# Interface review of a minibinder against a DUF4087 domain-containing protein

Target, a DUF4087 domain-containing protein from Pseudomonadota, or possibly one domain of it: MGKSVLYKRCASASASTASGDKSAAGQAENRCGWLVNPTPGNWWLVDKDAMWVFATQGNAEGAVAAGMDKLPDFDPTQYVNSNGNYGYGCACVKLITDPATRTVKSITGGKTLPLATCRKDKSLPAESKL

Starting minibinder, 86 residues: MTKEELLKKIEEVAKEFEKAGVDKEKVEKFYEMAKNAVENGKPSNYKLDKFYIMMLFKLPKKEKKKLSEKFMELDRIEIEYFKAQQ

The two are predicted to dock like this:
Amino acid sequence: MGKSVLYKRCASASASTASGDKSAAGQAENRCGWLVNPTPGNWWLVDKDAMWVFATQGNAEGAVAAGMDKLPDFDPTQYVNSNGNYGYGCACVKLITDPATRTVKSITGGKTLPLATCRKDKSLPAESKL
Amino acid sequence: MTKEELLKKIEEVAKEFEKAGVDKEKVEKFYEMAKNAVENGKPSNYKLDKFYIMMLFKLPKKEKKKLSEKFMELDRIEIEYFKAQQ
Repeated sequence: MGKSVLYKRCASASASTASGDKSAAGQAENRCGWLVNPTPGNWWLVDKDAMWVFATQGNAEGAVAAGMDKLPDFDPTQYVNSNGNYGYGCACVKLITDPATRTVKSITGGKTLPLATCRKDKSLPAESKL
Repeated sequence: MTKEELLKKIEEVAKEFEKAGVDKEKVEKFYEMAKNAVENGKPSNYKLDKFYIMMLFKLPKKEKKKLSEKFMELDRIEIEYFKAQQ
């Protein structure tokens, strides 16, 4: 009786239901919106829910700073230089967050989207507000 | 400001990064990115700013503050230079 129950748990549960790829550290999320670098050392993603801060005045927490190279590089035609060297583009960014404080713990990946994708998305702020 | 003055300022900031203990290979990449932007007549993009953050995060807070001020000064100078080219 009990040994067969143990076998069934071992055969099915460890790989598929543990969700280890999502759960090891904070909450893993894929968030899409405006990736904004408006002035030197200031970086955030603005999506439908919040402004997700990566860096302010060149300061970032270590795992966020180490992950800055995972933020995607844009095709120049899909990036708006709204302030000289600085500006914004449309992207999805893979984050580990602290959901209680809505803060970023690390950046784990990202990809670009066409500007049109964010421009058509009415849940996002208008470009004039970025 | 002239192109030559901007290039000299880029070199000065790169030397400050090296003095503060930024890895020499990273400093060389920063210098080449910033220099190439000026020589190609195109402003540095967000790529230089990402790289700047990555260079500094392991440094003590005192050094990070000093170097961020140097980077901000360079950024203002670069902005003014490229505005004058329009």

The site on the target is built largely from loops around Trp43, a strand residue. On one side lie Asn37, Pro40 and Gly41, with Tyr79, Asn85 and Tyr86 nearby. On the other are Leu71, the acidic Asp73 and a helical surface formed by Gly62, Ala65, Ala66, Met68 and Asp69. The binder lays helix 3 across this site, while helix 4 meets target Pro40 and Tyr86.

All structures are computed, and each change in binding reflects how a prediction model rates that variant's interface, not a measurement. Every trial is made on, and compared with, the best design so far, called the parent sequence.

## Trial 1: Lys47Asp

Lys47Asp scores below the parent sequence and is dropped. Binder Lys47, on helix 3, rests against target Asp73, so the edit puts one negative charge beside another. Repulsion is the likely cost, and neighbouring binder Tyr46 also loses its hydrogen bond to the backbone of target Phe74.

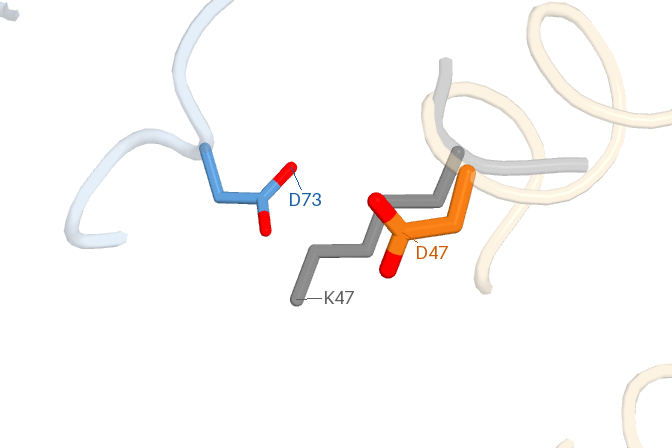
Lys47Asp beside target Asp73, with the old side chain in gray, the new one in orange and the target in blue. These views use one predicted model apiece and draw its polar contacts as dashes; the text goes by what most predictions agree on, which may be fewer bonds.

## Trial 2: Asp75Asn

Asp75Asn leaves predicted affinity about level and is not kept. On binder helix 4, the amide preserves the hydrogen bond to target Tyr86 and the contact with Pro40, though packing against Tyr86 is lost. The position does not appear to need a negative charge.

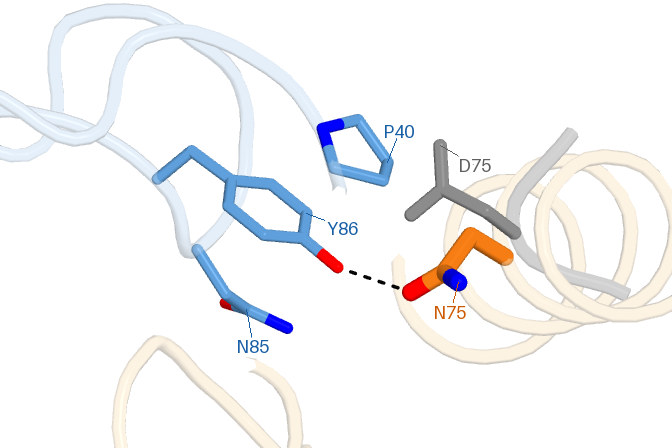
Asp75Asn with target Pro40, Asn85 and Tyr86.

## Trial 3: Lys50Pro + Lys64Gly

Lys50Pro + Lys64Gly ranks far lower and is discarded. Binder Lys50 lies along target Trp43, Met68 and Leu71, hydrogen-bonding to the Leu71 backbone and forming a salt bridge with Asp73. Proline only grazes target Tyr86, glycine gives up a faint contact with Asn59, and the binder shifts. Both new residues tend to disrupt helices, so backbone damage may add to the lost contacts.

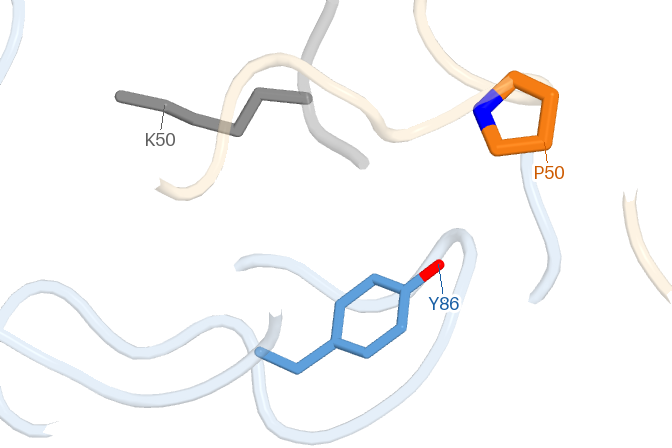
Lys50Pro near target Tyr86, with the old binder overlaid on the new pose.

## Trial 4: Tyr46Arg

Tyr46Arg is predicted to stabilize the complex and enters the parent sequence. The tyrosine on helix 3 contacts target Trp43, Asp73, Phe74 and Tyr79. Arginine instead lies against Tyr79 and Tyr86 and hydrogen-bonds to the Asn85 backbone, while binder Asn45 also engages that target loop. A long cationic side chain suits aromatic rings and backbone carbonyls, which may explain the gain.

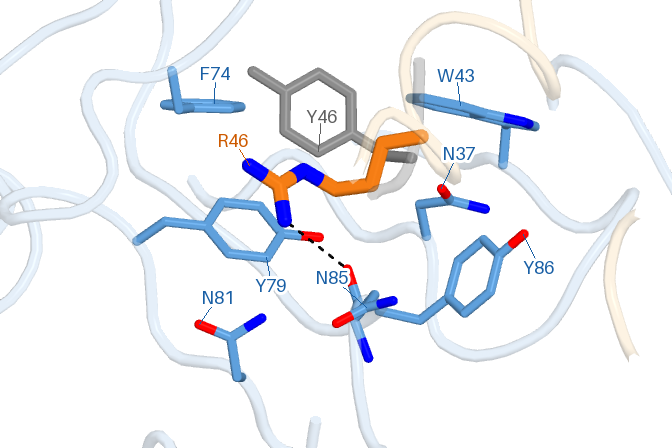
Tyr46Arg among target Trp43, Phe74, Tyr79, Asn85 and Tyr86.

## Trial 5: Lys47Tyr + Phe51Asn

With Lys47Tyr + Phe51Asn, predicted affinity falls sharply, and neither edit is kept. Tyrosine still touches target Asp73 but offers no complementary charge, and binder Arg46 loses its hydrogen bond to target Asn85. Position 51 has no stable target contact before or after, although asparagine could weaken helix 3. The two effects cannot be separated.

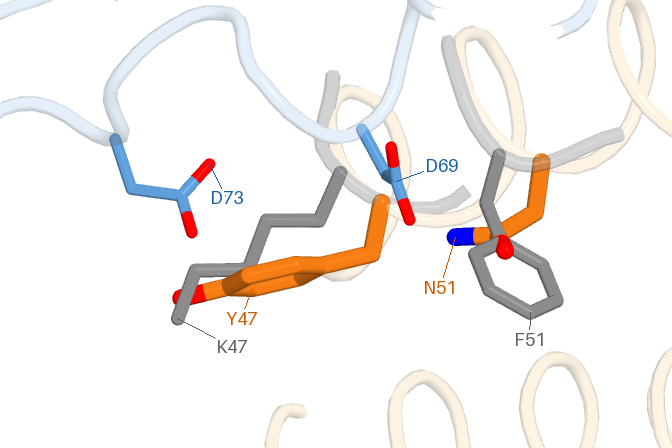
Lys47Tyr + Phe51Asn with target Asp69 and Asp73.

## Trial 6: Lys50Met + Ile53Leu

Lys50Met + Ile53Leu scores far below the parent sequence, which stands. Methionine still covers target Trp43 and Met68 but cannot make lysine's bonds to Leu71 and Asp73. One helical turn along, leucine trades target Gly41 and Met68 for Ala55 while keeping Gly58. Lost polar bonds and an altered fit could both contribute.

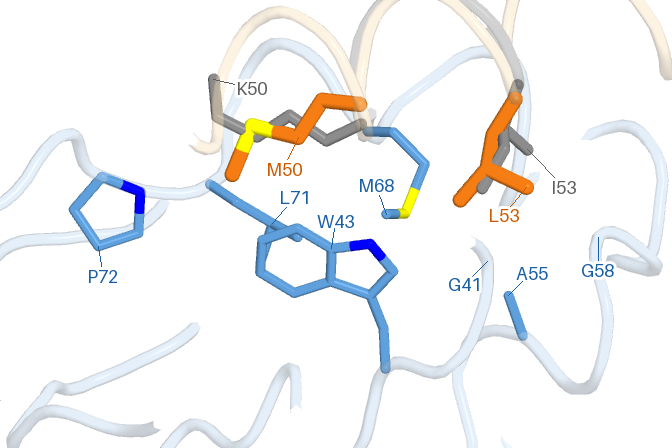
Lys50Met + Ile53Leu with target Gly41, Trp43, Ala55, Gly58, Met68 and Leu71.

## Trial 7: Pro43Thr + Asn45Tyr

Pro43Thr + Asn45Tyr ranks lower and is set aside. In the loop before helix 3, threonine loses proline's contact with target Asn85. Tyrosine still touches Asn85, but without asparagine's hydrogen bond or its contact with target Tyr86. Together the edits seem to loosen the hold on this target loop.

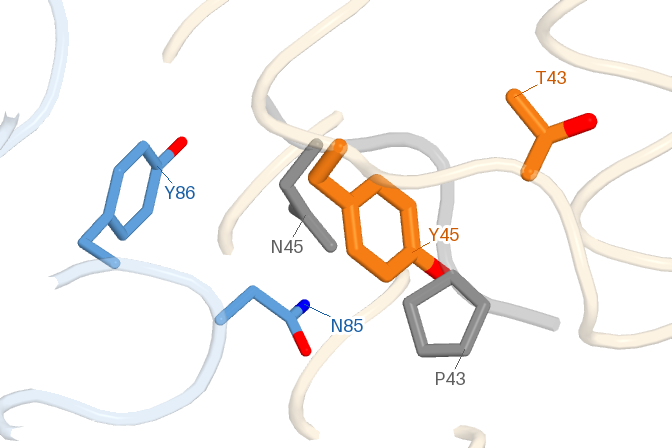
Pro43Thr + Asn45Tyr beside target Asn85 and Tyr86.

## Trial 8: Asp49Tyr + Ile79Leu

Asp49Tyr + Ile79Leu is predicted to destabilize the complex greatly and is rejected. Binder Asp49 hydrogen-bonds to target Asn37, Trp43 and the Gly41 backbone, whereas binder Ile79 only brushes the target. The variant cannot be placed reliably, so its contacts are unknown. A bulky ring in aspartate's polar niche is the likelier cause.

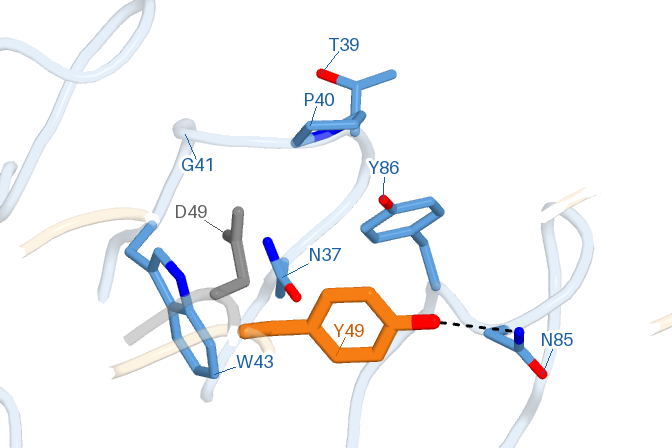
Asp49Tyr with target Asn37, Pro40, Gly41, Trp43 and Tyr86.

## Trial 9: Asp49Gln

Asp49Gln alone ranks far lower, so aspartate stays. Glutamine retains contact with target Tyr86 but loses Pro40 and the hydrogen bonds to Asn37, Trp43 and Gly41. Polarity alone seems insufficient: these donors apparently call for the short reach or the charge of aspartate, perhaps both.

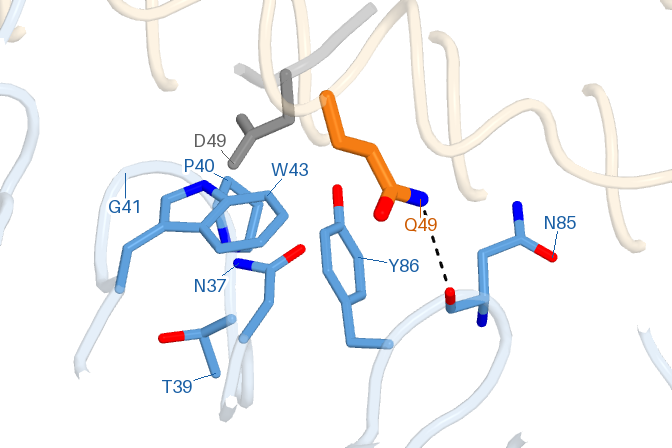
Asp49Gln among target Asn37, Pro40, Gly41, Trp43 and Tyr86.

## Trial 10: Phe57His + Asp75Asn

Predicted affinity falls steeply with Phe57His + Asp75Asn, and the pair is dropped. Binder Phe57 covers target Gly62, Ala65 and Ala66, while the smaller, more polar histidine misses Ala66. Asparagine again keeps the hydrogen bond to target Tyr86. Since Asp75Asn alone is neutral in the starting design, suspicion falls on the histidine.

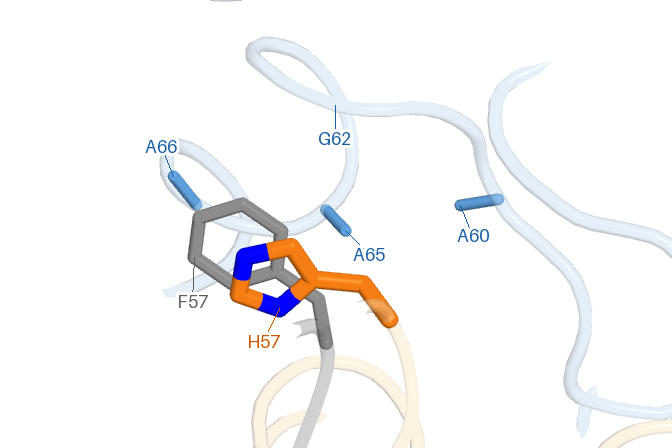
Phe57His against target Ala60, Gly62, Ala65 and Ala66.

## Trial 11: Arg46Glu + Lys50Ile

Arg46Glu + Lys50Ile scores below the parent sequence and is not adopted. Glutamate leaves target Tyr79, Asn85 and Tyr86 for Trp43 and the Phe74 backbone. Isoleucine supplies nonpolar packing without lysine's bonds to target Leu71 and Asp73. Binder Lys47 gains a salt bridge to Asp73, apparently too little to compensate.

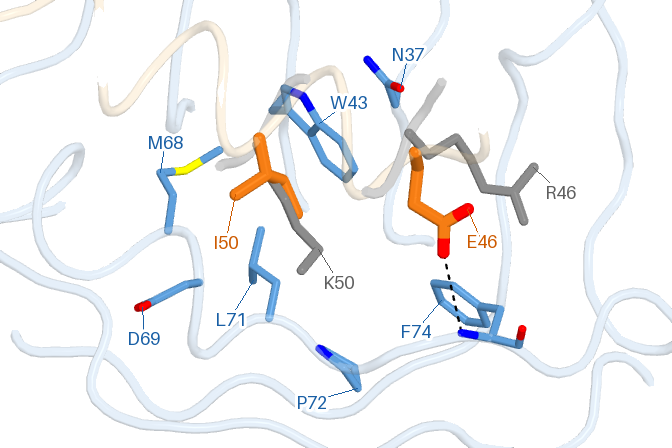
Arg46Glu + Lys50Ile with target Trp43, Met68, Leu71 and Phe74.

## Trial 12: Lys61Glu + Ile77Leu

Lys61Glu + Ile77Leu ranks higher, and both edits join the parent sequence. Neither helix 4 position has a lasting target contact beforehand, and afterwards only the glutamate skims target Asn59. The contacts do not explain the improvement or show which edit is responsible.

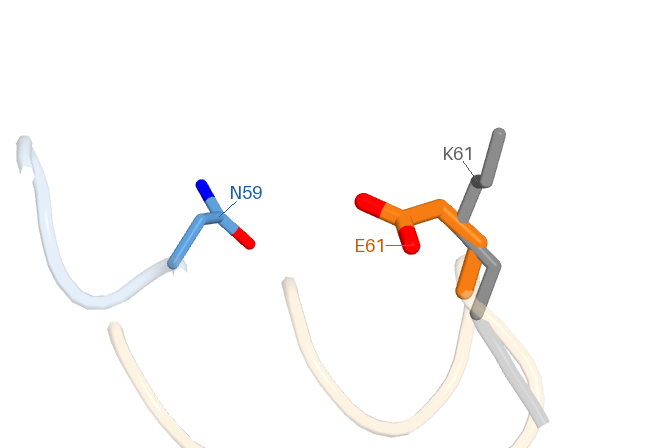
Lys61Glu near target Asn59.

## Trial 13: Ser44Asn + Phe51Glu

Predicted affinity rises with Ser44Asn + Phe51Glu, and both are carried forward. Loop position 44 stays free of steady target contact, and position 51 loses a marginal touch on target Asp69. Elsewhere, binder Arg46, Tyr52 and Ile53 gain packing against target Trp43, Gly58 and Ala55 respectively, while binder Pro43 and Met54 lose contacts. The benefit may be indirect, through the seating of helix 3.

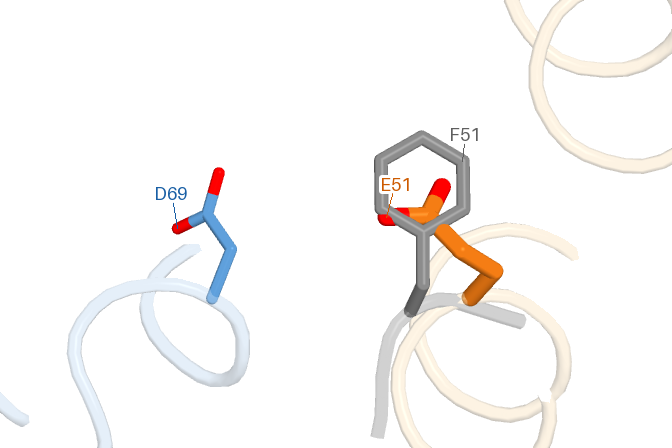
Phe51Glu near target Asp69.

## Trial 14: Arg46Lys + Asp75Gly

Arg46Lys + Asp75Gly scores far below the parent sequence and is discarded. Lysine keeps target Trp43 but turns from Tyr79, Asn85 and Tyr86 toward Leu71 and Asp73. Glycine removes the hydrogen bond to target Tyr86 and may soften helix 4. Both edits withdraw contacts from Tyr86, a plausible reason for the loss.

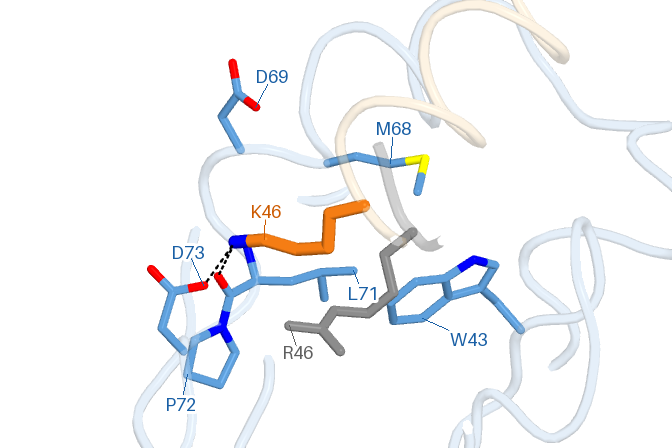
Arg46Lys with target Trp43, Leu71 and Asp73, the old binder overlaid on the new pose.

## Trial 15: Met54Tyr

Met54Tyr ranks about even with the parent sequence, which keeps methionine. Packing from this helix 3 position moves from target Met68 and Asp69 to Ala65 and Ala66, and binder Lys64 gains a hydrogen bond to target Asn59. This looks like an even exchange along the target's helical surface.

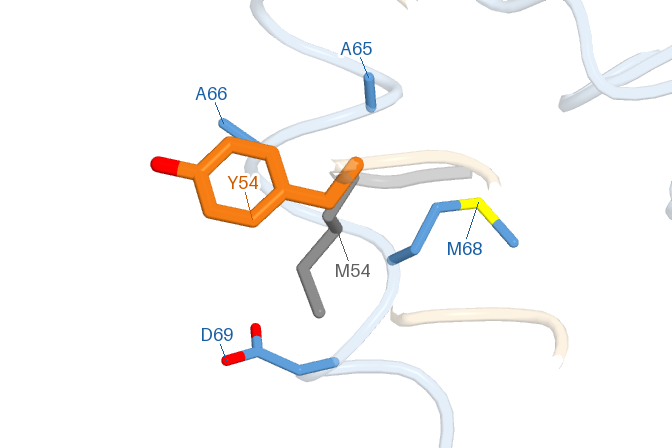
Met54Tyr against target Ala65, Ala66, Met68 and Asp69.

## Trial 16: Arg46Trp + Lys50Ile

Arg46Trp + Lys50Ile is predicted to destabilize the complex severely and is not kept. Tryptophan spreads over target Trp43, Pro72, Asp73, Phe74 and Tyr79 and hydrogen-bonds to Asp73, but abandons Asn85 and Tyr86. Isoleucine reaches only target Met68, and the binder moves on the site. The broad aromatic contact seems unable to replace what the two cationic residues provide.

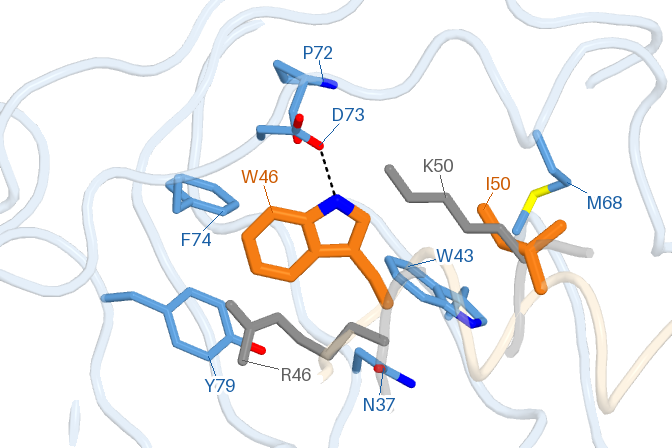
Arg46Trp + Lys50Ile among target Trp43, Met68, Pro72, Asp73, Phe74 and Tyr79.

## Trial 17: Pro43Ser + Lys50Met

Pro43Ser + Lys50Met ranks lower, leaving the parent sequence unchanged. Serine adds a hydrogen bond to target Asn85, and methionine preserves the packing against Trp43, Met68 and Leu71. The missing lysine bonds to Leu71 and Asp73 are therefore the probable cost, although binder Glu51 also nears the like-charged target Asp69, and binder Arg46 leaves target Tyr86.

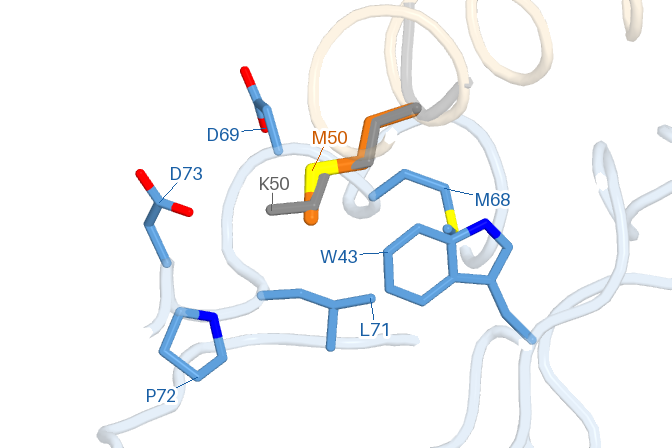
Lys50Met with target Trp43, Met68, Asp69, Leu71 and Asp73.

## Trial 18: Arg46Lys + Met72Leu

Predicted affinity holds roughly steady with Arg46Lys + Met72Leu, and neither edit is adopted. Lysine loses target Tyr86 but this time keeps Trp43, Tyr79 and the Asn85 backbone bond. Leucine on helix 4 meets target Pro40 as methionine does. Lysine can thus be tolerated, suggesting that the loss in trial 14 depends on Asp75Gly, alone or in combination.

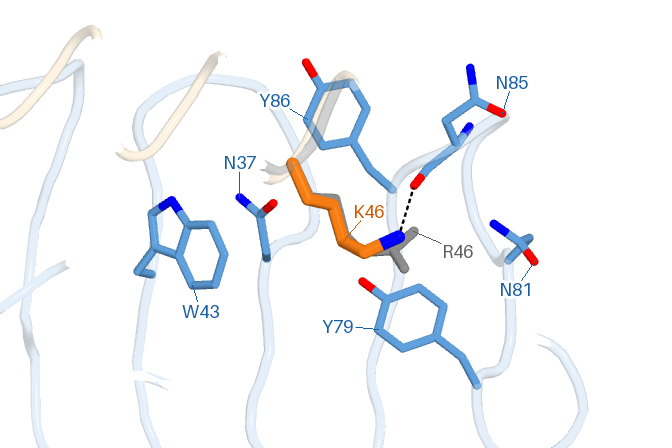
Arg46Lys among target Trp43, Tyr79, Asn85 and Tyr86.

## Trial 19: Arg46Thr + Ile53Leu

Arg46Thr + Ile53Leu scores far below the parent sequence and is dropped. The short threonine touches target Asn37, Trp43 and Tyr79 but loses Tyr86 and the Asn85 backbone bond. Leucine keeps most of isoleucine's contacts, missing target Ala65. Both variants containing Ile53Leu fare very poorly, but neither isolates it.

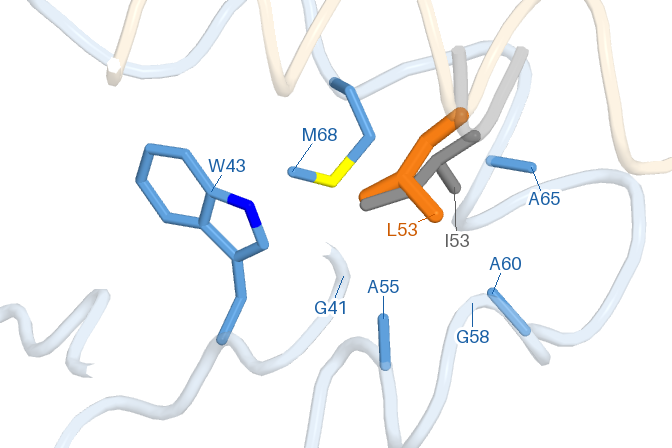
Ile53Leu with target Gly41, Ala55, Gly58, Ala65 and Met68.

## The resulting design

The best design comes from trial 13 and carries Ser44Asn + Tyr46Arg + Phe51Glu + Lys61Glu + Ile77Leu. It ranks far higher than the starting design, and its interface is predicted with confidence.

Final sequence: MTKEELLKKIEEVAKEFEKAGVDKEKVEKFYEMAKNAVENGKPNNRKLDKEYIMMLFKLPEKEKKKLSEKFMELDRLEIEYFKAQQ

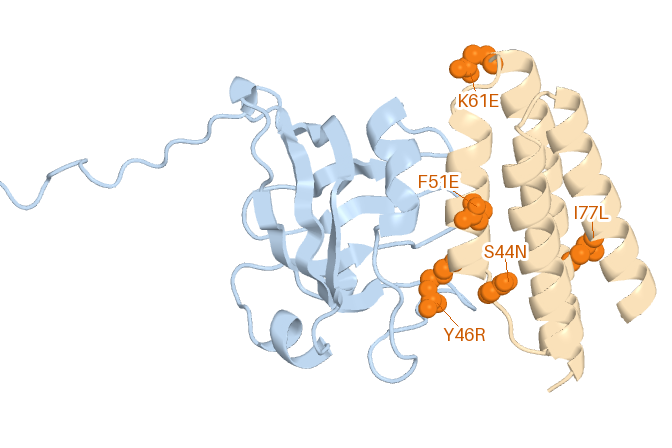
The final complex, with the target in pale blue, the binder in pale orange and side chains that differ from the start as orange spheres.

## What this target wants from a binder

The predictions favor a helix that presents specific polar groups around target Trp43. The clearest case is binder Asp49, whose short carboxylate bonds to target Asn37, Trp43 and Gly41. Binder Lys50 combines nonpolar packing with bonds to target Leu71 and Asp73, and every replacement ranks lower, though always alongside another edit. Position 46 favors a long cation, arginine or possibly lysine, reaching target Tyr79 and the Asn85 backbone. Position 47 favors lysine beside target Asp73.

Further along helix 3, the predictions favor nonpolar cover for the target's glycines and alanines, supplied by binder Ile53 and Phe57, though this rests on paired edits. Position 54 accepts methionine or tyrosine, and position 72 appears to accept methionine or leucine. Small hydrogen-bonding side chains suit target Asn85 and Tyr86: asparagine at binder position 45, and aspartate or asparagine at 75. Edits outside the main interface also bring predicted gains, for reasons that remain uncertain.

The predictions argue against acid at binder position 47, longer or bulkier residues at 49, uncharged residues at 50, and probably histidine at 57 and proline or glycine within the binding helices.